Researcher: A phenylalanine sits among small alanines and a glycine on the target, a four-helix bundle protein from Bacillota. We have an 82-residue minibinder for that site.

The target is: MADSKLRDMSTEFAVKVIKVCDSVKGHYSLVNQLERSATLIGANIREAAYAHGKADFIAKLQISLKECYETEYWIELFSKAELLDADTAKELLNLCGTLRRILIASVNTAKTNKNDPTTEN

The starting binder is: DSEEEAKELLEEFKEKFEEIAEKYGIDPEKVEEYEEIVEEDESDPGKAALKFAAKVAENSDDGKLIFEFIEVAVFFQEAVEQ

Computed backbone of the complex, before any changes:
């Protein structure tokens, strides 16, 4: 119902990672780790919409951001180990990087409150 | 041209911002004040939009409102940087 680019992008990314993980043979514990971290990005974004105030919102997005960094590590590892071809890894890294950049900006924005001209009495 | 694109992005931001403000019942006088802040900072309207979203986040306990305003501002800032 509510339109959210960030929610949609993170869901689409998660779906793409799930399909990629299905194509990888062997290394099941590592594949599970990639799938888990990639899907937790979107899960925590959704939880941020139910946050109780600024601090809770920041906490939820910081968890999502942590999962972005972990997901990028797994994708890079899978690429170097030749479990993913270079084009697939590049595509996933670009998508994850976009989510990470947006999350960083969102967290920083939520933290910024000093010298705001609209806060002057 | 890039100036025309920036004007289009600003209008889209204002439309989305006004839709969110109406949805959550934000005082129209405050909406106008915030839009003026963004318009006055022609050199960096994306940063101005982020400052507005930060103000909303500071003054609200509603996570949906916080999320929607921050998202609109962040995507606007990303677009104007391109």
């Amino acid at each position: 119902m509510a339109d959210s680019k960030l929610r949609d992008m993170s869901t689409e990314f998660a779906v793409k990672v799930i399909k990629v993980c299905d194509s990888v043979k062997g290394h099941y514990s590592l594949v599970n780790q990639l799938e888990r971290s990639a899907t937790l990005i979107g899960a925590n974004i959704r939880e941020a919409a139910y946050a109780h105030g600024k601090a809770d919102f920041i906490a939820k997005l910081q968890i999502s951001l942590k999962e972005c960094y972990e997901t990028e590590y797994w994708i890079e590892l899978f690429s170097k180990a030749e479990l993913l071809d270079a084009d697939t890894a590049k595509e996933l890294l670009n998508l994850c990087g976009t989510l990470r950049r947006i999350l960083i900006a969102s967290v920083n924005t939520a933290k910024t409150n000093k010298n705001d001209p609209t806060t002057e009495n | 041209d890039s100036e025309e694109e920036a004007k289009e992005l600003l209008e889209e931001f204002k439309e989305k911002f006004e839709e969110i403000a109406e949805k959550y019942g934000i005082d129209p006088e405050k909406v106008e004040e915030y839009e003026e802040i963004v318009e006055e900072d022609e050199s960096d309207p994306g940063k101005a939009a982020l400052k507005f979203a930060a103000k909303v986040a500071e003054n609200s306990d509603d996570g949906k409102l916080i999320f929607e305003f921050i998202e609109v501002a962040v995507f606007f800032q990303e677009a104007v940087e391109q």

How does it sit?

Modeller: Binder helix 4 carries most of the interface, with Ile66, Phe67 and Ile70 around that phenylalanine, the target's Phe57. Helix 3 lies alongside. All structures and effects here come from scoring predicted interfaces, and none is measured.

Researcher: What do the binder mutations Leu50→Gln, Ala57→Gln and Glu71→Ala do together?

Modeller: The variant ranks far worse, with no reliable pose. Leu50 and Ala57, on helix 3, only graze the target, but Glu71 on helix 4 hydrogen-bonds to target Ser4 and the backbone of Lys5 and Leu6. Alanine cannot do that, which may explain the loss.

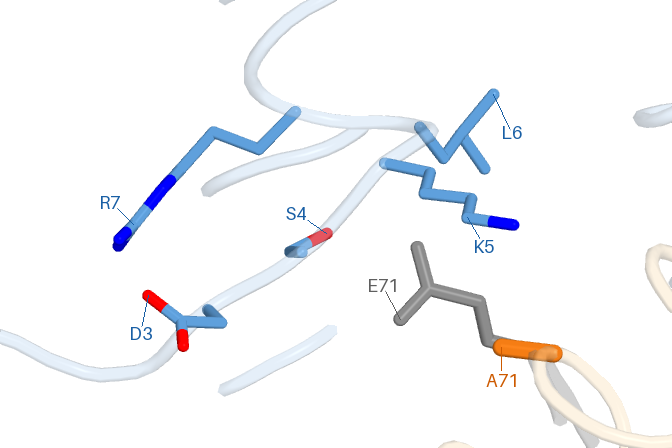
Glu71→Ala overlaid on the earlier pose near target Ser4, Lys5 and Leu6, with the old side chain gray, the new one orange and target residues blue. Dashes in these pictures mark polar contacts in a single prediction; only those that persist from model to model count as bonds in the text.

Researcher: And Lys16→Ala in helix 1, with Ala57→Gly and Ile70→Arg?

Modeller: They are predicted to be very harmful, and the placement becomes uncertain. Removing Lys16 should ease repulsion from target Lys5. However, Ile70 nestles against target Phe57, Ser106, Thr109 and Ala110, where a long, charged arginine probably fits badly. Glycine may also loosen helix 3.

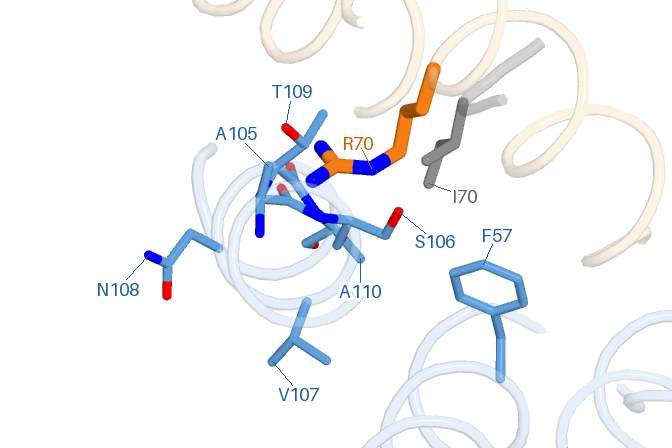
Ile70→Arg overlaid on the earlier pose near target Phe57, Ser106, Thr109 and Ala110.

Researcher: What about Ala57→Ile alone?

Modeller: The modelled interaction gets much stronger, making this the current lead. Alanine hardly reaches target Lys54, whereas Ile57 forms a backbone hydrogen bond to it, as does binder Glu58. The binder's loop residue Asp61 now rests on target Gly53 and bonds to the Lys54 backbone. Isoleucine's side chain cannot hydrogen-bond, so its bulk presumably helps seat this end of helix 3.

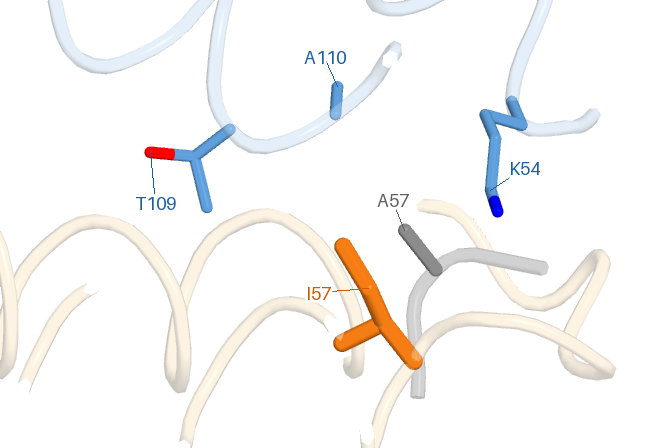
Ala57→Ile with target Lys54, Thr109 and Ala110.

Researcher: How do Ala53→Gly, Ala54→Leu and Ile70→Phe compare with that?

Modeller: They rank far worse, and no pose is dependable. On helix 3, Ala53 skims target Thr109 and Ala54 lies against Thr112. Leucine there, or a rigid ring replacing Ile70 beside target Phe57, may crowd a close fit.

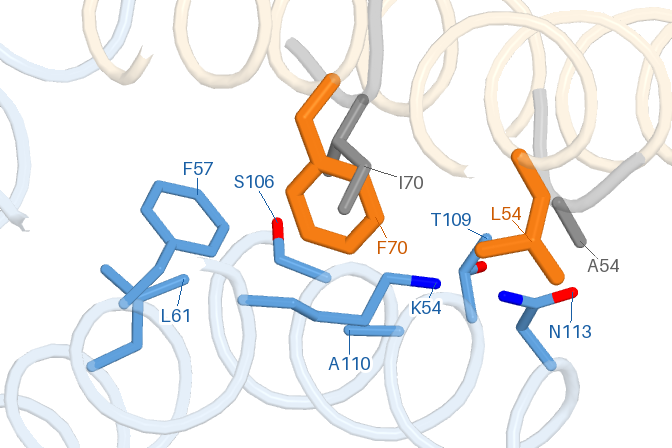
Ile70→Phe and Ala54→Leu with target Phe57, Ser106, Thr109 and Ala110.

Researcher: Leu50→Ile, Glu58→Arg and Phe67→Val?

Modeller: This set is expected to hurt badly and leaves the pose unresolved. Phe67 spans target Leu6, Ile45, Ala48, Ala49 and Phe57, a hydrophobic patch that valine is probably too small to fill. Arg58 would also bring positive charge near target Lys54.

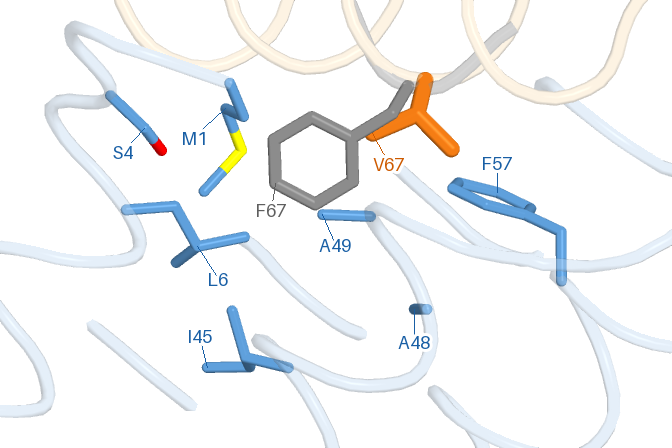
Phe67→Val overlaid on the earlier pose near target Leu6, Ile45, Ala49 and Phe57.

Researcher: What happens with Ile57→Leu, Glu58→Arg and Ile70→Gly?

Modeller: Predicted binding weakens sharply, without a credible pose. The first two mutations alter residues bonded to target Lys54, while glycine removes the side chain that meets target Phe57. Either change could be responsible.

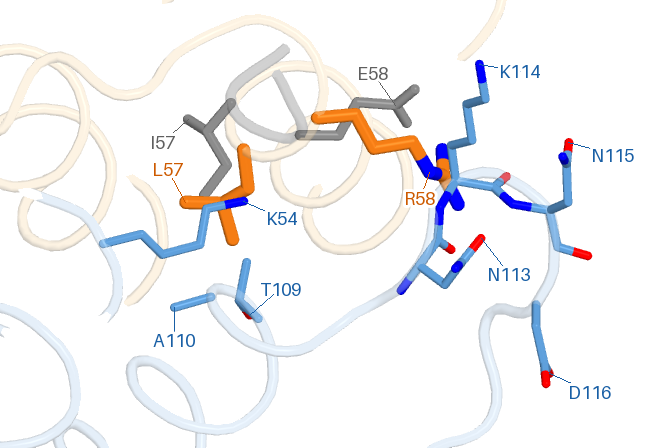
Glu58→Arg and Ile57→Leu overlaid on the earlier pose near target Lys54 and Asn113.

Researcher: And Glu78→Ser, further along helix 4?

Modeller: It ranks worse. Glutamate forms a salt bridge with target Arg101, while the short, neutral serine makes no lasting contact. Binder Ile57 and Glu58 also lose their bonds to target Lys54, so the effect seems to extend beyond the charge pair.

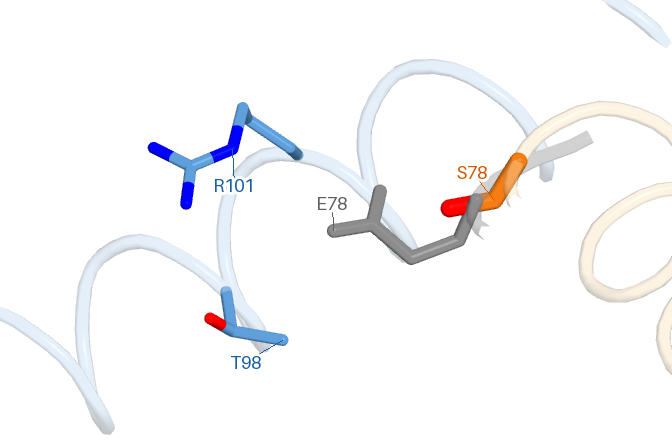
Glu78→Ser with target Thr98 and Arg101.

Researcher: What of Ile57→Arg, Asp61→Val and Val74→Trp?

Modeller: The modelled interaction is far weaker, and the pose is in doubt. Valine lacks Asp61's hydrogen-bonding side chain, and arginine may repel target Lys54. On helix 4, Val74 sits against target Ile102 and Ala105, where tryptophan may not have room.

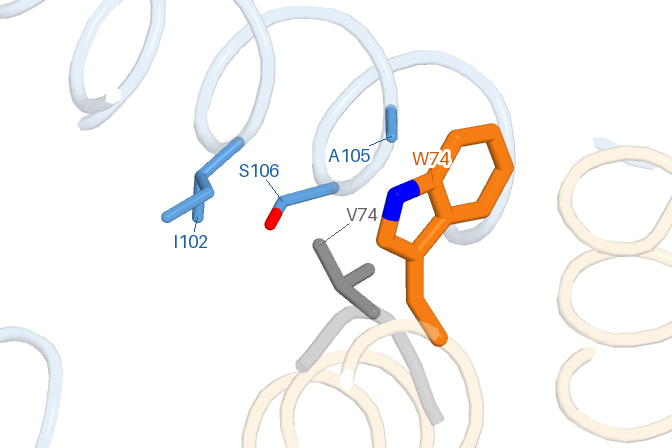
Val74→Trp overlaid on the earlier pose near target Ile102, Ala105 and Ser106.

Researcher: Suppose Val74→Trp comes with Ile57→Gln and Glu71→Asn instead?

Modeller: That too ranks far worse, with no settled pose. Asparagine is shorter than Glu71 and uncharged, so it may miss target Ser4 and the nearby backbone. Tryptophan remains a suspect, but neither variant isolates it.

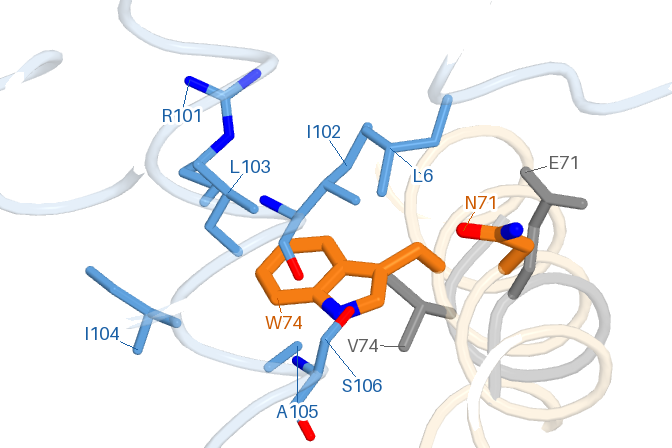
Val74→Trp and Glu71→Asn overlaid on the earlier pose near target Leu6, Ile102 and Ala105.

Researcher: Ile26→Val, in the loop after helix 1?

Modeller: It is predicted to be harmful. Neither residue has a stable target contact, yet binder Ile57 and Asp61 lose their bonds to target Lys54. A shift in the binder's own packing is possible, but the contacts don't establish why.

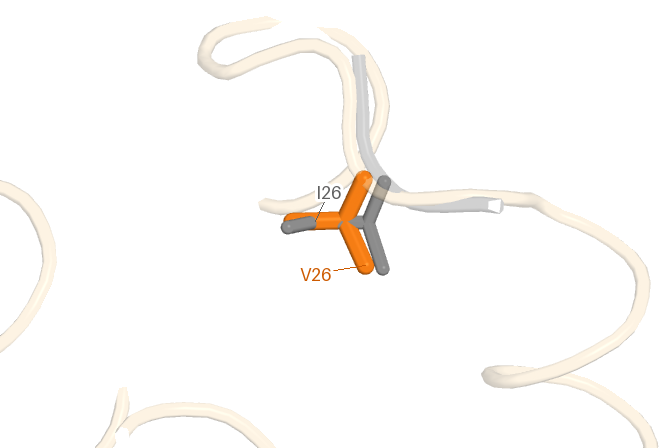
Ile26→Val, with no target residue close enough to be drawn.

Researcher: And Phe75→Leu on helix 4?

Modeller: The modelled interaction gets weaker. The ring covers target Lys5, Leu6, Met9 and Ile102, whereas leucine keeps only Lys5, and the Ile57 and Asp61 bonds to target Lys54 disappear again. This patch appears to need a broad hydrophobic side chain.

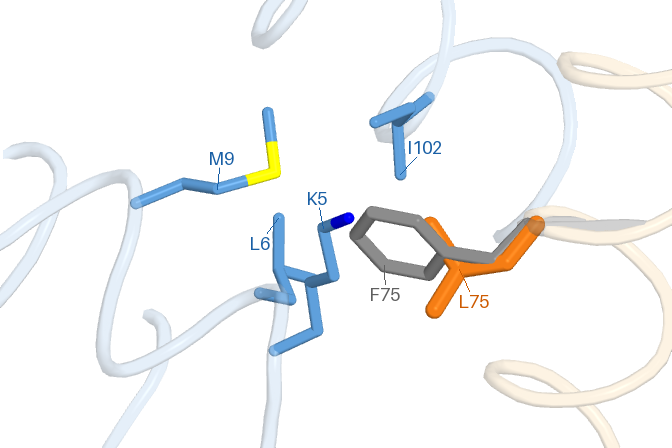
Phe75→Leu with target Lys5, Leu6, Met9 and Ile102.

Researcher: How about Gly63→Ala, Ile66→Met and Val74→Ala, all on helix 4?

Modeller: These are expected to help, and the variant becomes the current lead. Gly63 only brushes the target, while alanine, which also favors helices, presses against target Ala49 and Ala51. Met66 keeps isoleucine's contacts with target Lys54 and Phe57. Ala74 holds target Ile102 but gives up Ala105, which binder Leu50 now meets, and Glu78 also reaches Ile102. The helices may be settling closer, though no single mutation can take the credit.

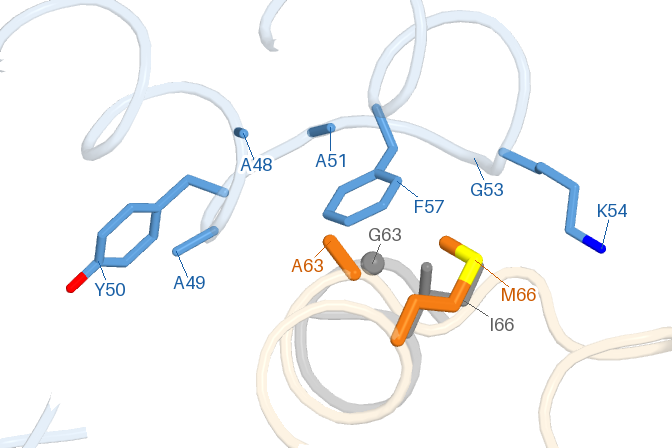
Gly63→Ala and Ile66→Met with target Ala49, Ala51, Lys54 and Phe57.

Researcher: What do Ala54→Ser, Lys55→Arg and Ile57→Leu do on helix 3?

Modeller: They are predicted to weaken binding greatly. Ser54 touches target Thr109 instead of Thr112, and Arg55 loses a faint contact with target Lys114. Leu57 keeps the backbone bond to target Lys54, so that bond alone is not enough. These small shifts don't explain so large a drop.

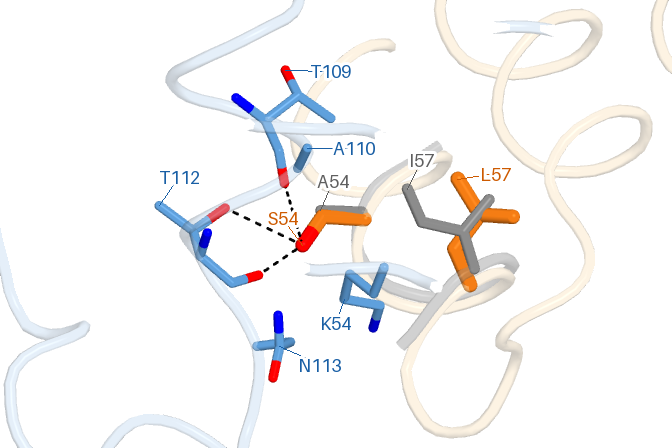
Ala54→Ser and Ile57→Leu with target Lys54, Thr109 and Thr112.

Researcher: Val56→Ile, on the same helix?

Modeller: It is predicted to be harmless, ranking about the same, and is not carried forward. Neither side chain engages the target consistently, and both are branched and hydrophobic.

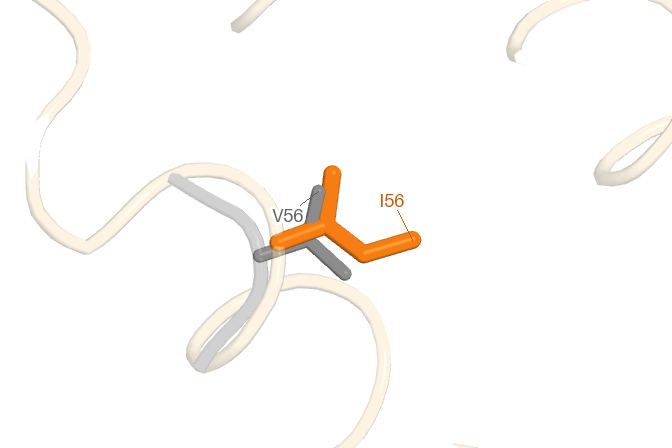
Val56→Ile, with no target residue near enough to show.

Researcher: And Glu22→Lys in helix 1, with Glu29→Lys and Asp41→Lys in helix 2?

Modeller: The variant ranks better and is now the current lead. These positions make no persistent target contact before or after, so contacts cannot account for the gain. Lysines might ease repulsion within this very acidic binder.

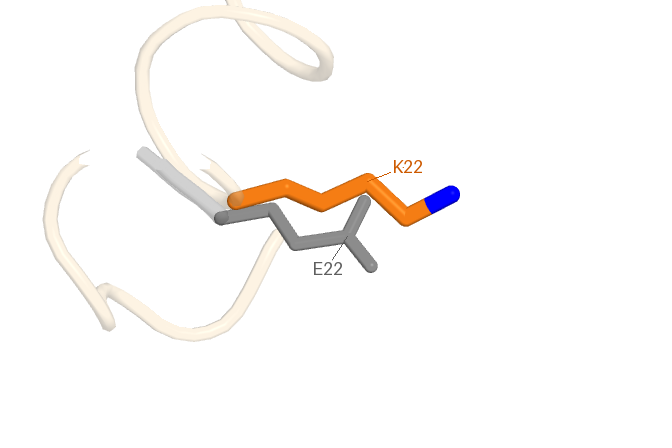
Glu22→Lys, with no target residue within drawing distance.

Researcher: What about Lys64→Asn, Phe67→Ile and Phe75→Tyr on helix 4?

Modeller: They are expected to hurt severely, leaving no trustworthy pose. Lys64 lies along target Tyr50, and asparagine offers less chain to do so. Isoleucine shrinks Phe67's cover of target Leu6, Ile45 and Phe57, while Tyr75 brings a hydroxyl toward the nonpolar patch at target Met9. Any of these could contribute.

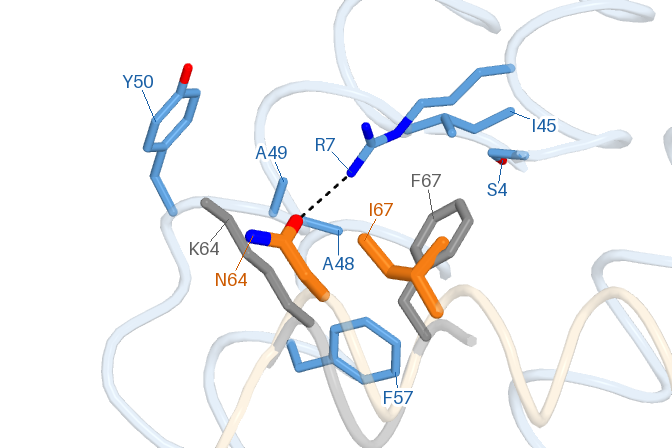
Phe67→Ile and Lys64→Asn with target Ile45, Ala49, Tyr50 and Phe57.

Researcher: Ala53→Gly, Ala63→Gly and Lys64→Val?

Modeller: The modelled interaction weakens greatly, and the binder finds no clear placement. Gly63 gives up the methyl that meets target Ala49 and Ala51, and valine may not reach target Tyr50. Both glycine and valine also tend to make helices less stable.

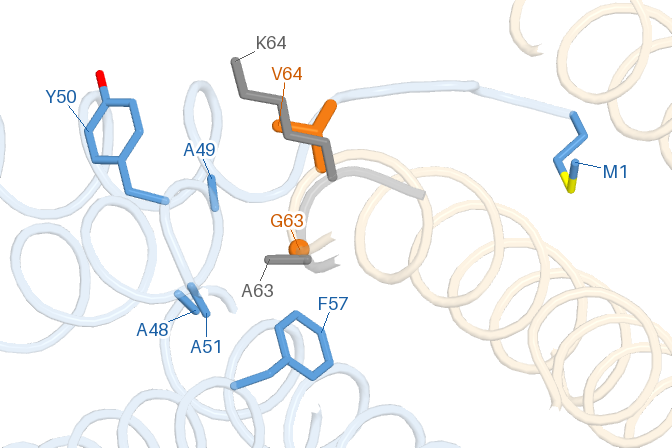
Ala63→Gly and Lys64→Val with target Ala49, Tyr50 and Ala51.

Researcher: How do Ala54→Thr, Ile57→Gln and Ala74→Val fare?

Modeller: They rank far worse, with an uncertain pose. Valine at 74, against target Ile102, was tolerated earlier. That casts more suspicion on the bulkier threonine beside target Thr112 or the polar glutamine near target Lys54.

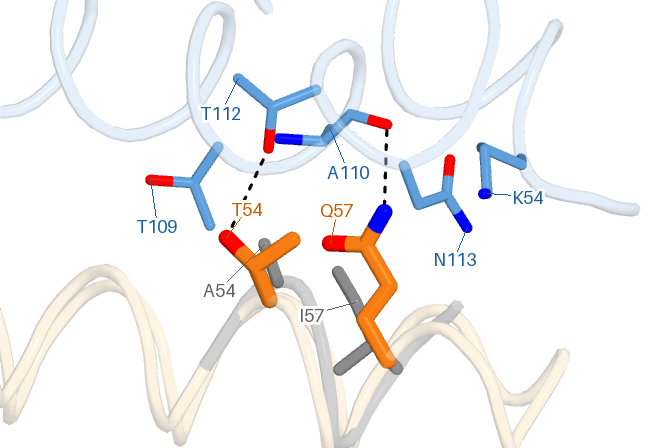
Ile57→Gln and Ala54→Thr with target Lys54, Thr109 and Thr112.

Researcher: And Ala54→Leu, Lys64→Asn and Ala74→Leu?

Modeller: The combination is predicted to be very harmful, and no convincing pose emerges. Leucines replace the alanines facing target Thr112 and Ile102, perhaps pushing the proteins apart, while asparagine may lose the contact with target Tyr50.

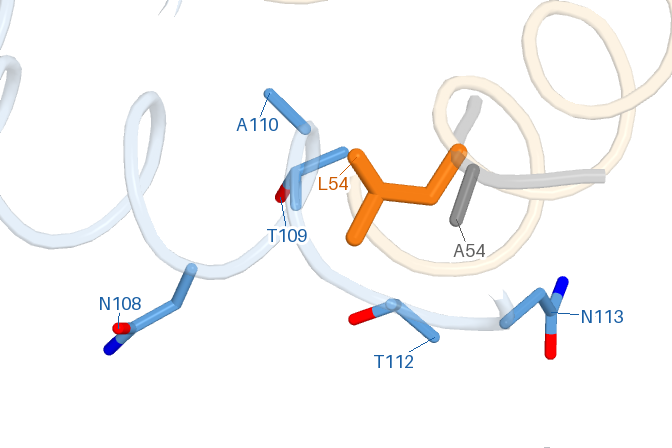
Ala54→Leu overlaid on the earlier pose near target Thr109, Thr112 and Asn113.

Researcher: Which design comes out best overall?

Modeller: The one combining Ala57→Ile, Gly63→Ala, Ile66→Met, Val74→Ala, Glu22→Lys, Glu29→Lys and Asp41→Lys. It ranks far better than the start and has a confident predicted interface.

Its sequence is: DSEEEAKELLEEFKEKFEEIAKKYGIDPKKVEEYEEIVEEKESDPGKAALKFAAKVIENSDDAKLMFEFIEVAAFFQEAVEQ

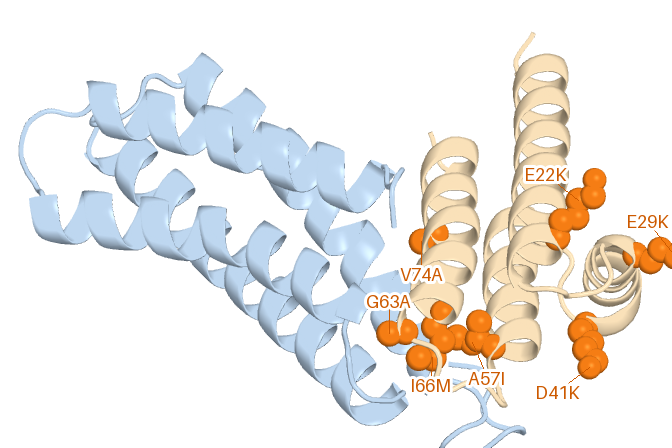
The final complex, with the target pale blue, the binder pale orange and side chains that differ from the start as orange spheres.

Researcher: So what does this target want from a binder?

Modeller: The predictions favor a hydrophobic face on helix 4, with Met66, Phe67 and Ile70 around target Phe57 and Phe75 over target Leu6, Met9 and Ile102. Acidic side chains complete it, Glu71 at target Ser4 and the adjoining backbone, and Glu78 at target Arg101. Near target Lys54, they favor Ile57 with Glu58 and Asp61. Single mutations support Ile57, Phe75 and Glu78, along with Ile26 away from the interface.

The rest is less certain, coming from combined mutations. The predictions favor alanines at binder positions 54, 63 and 74, a long Lys64 against target Tyr50, and lysines at 22, 29 and 41. They argue against bulk at 54 or 74, smaller side chains at 67, a charge, ring or glycine at 70, and new glycines in the contacting helices.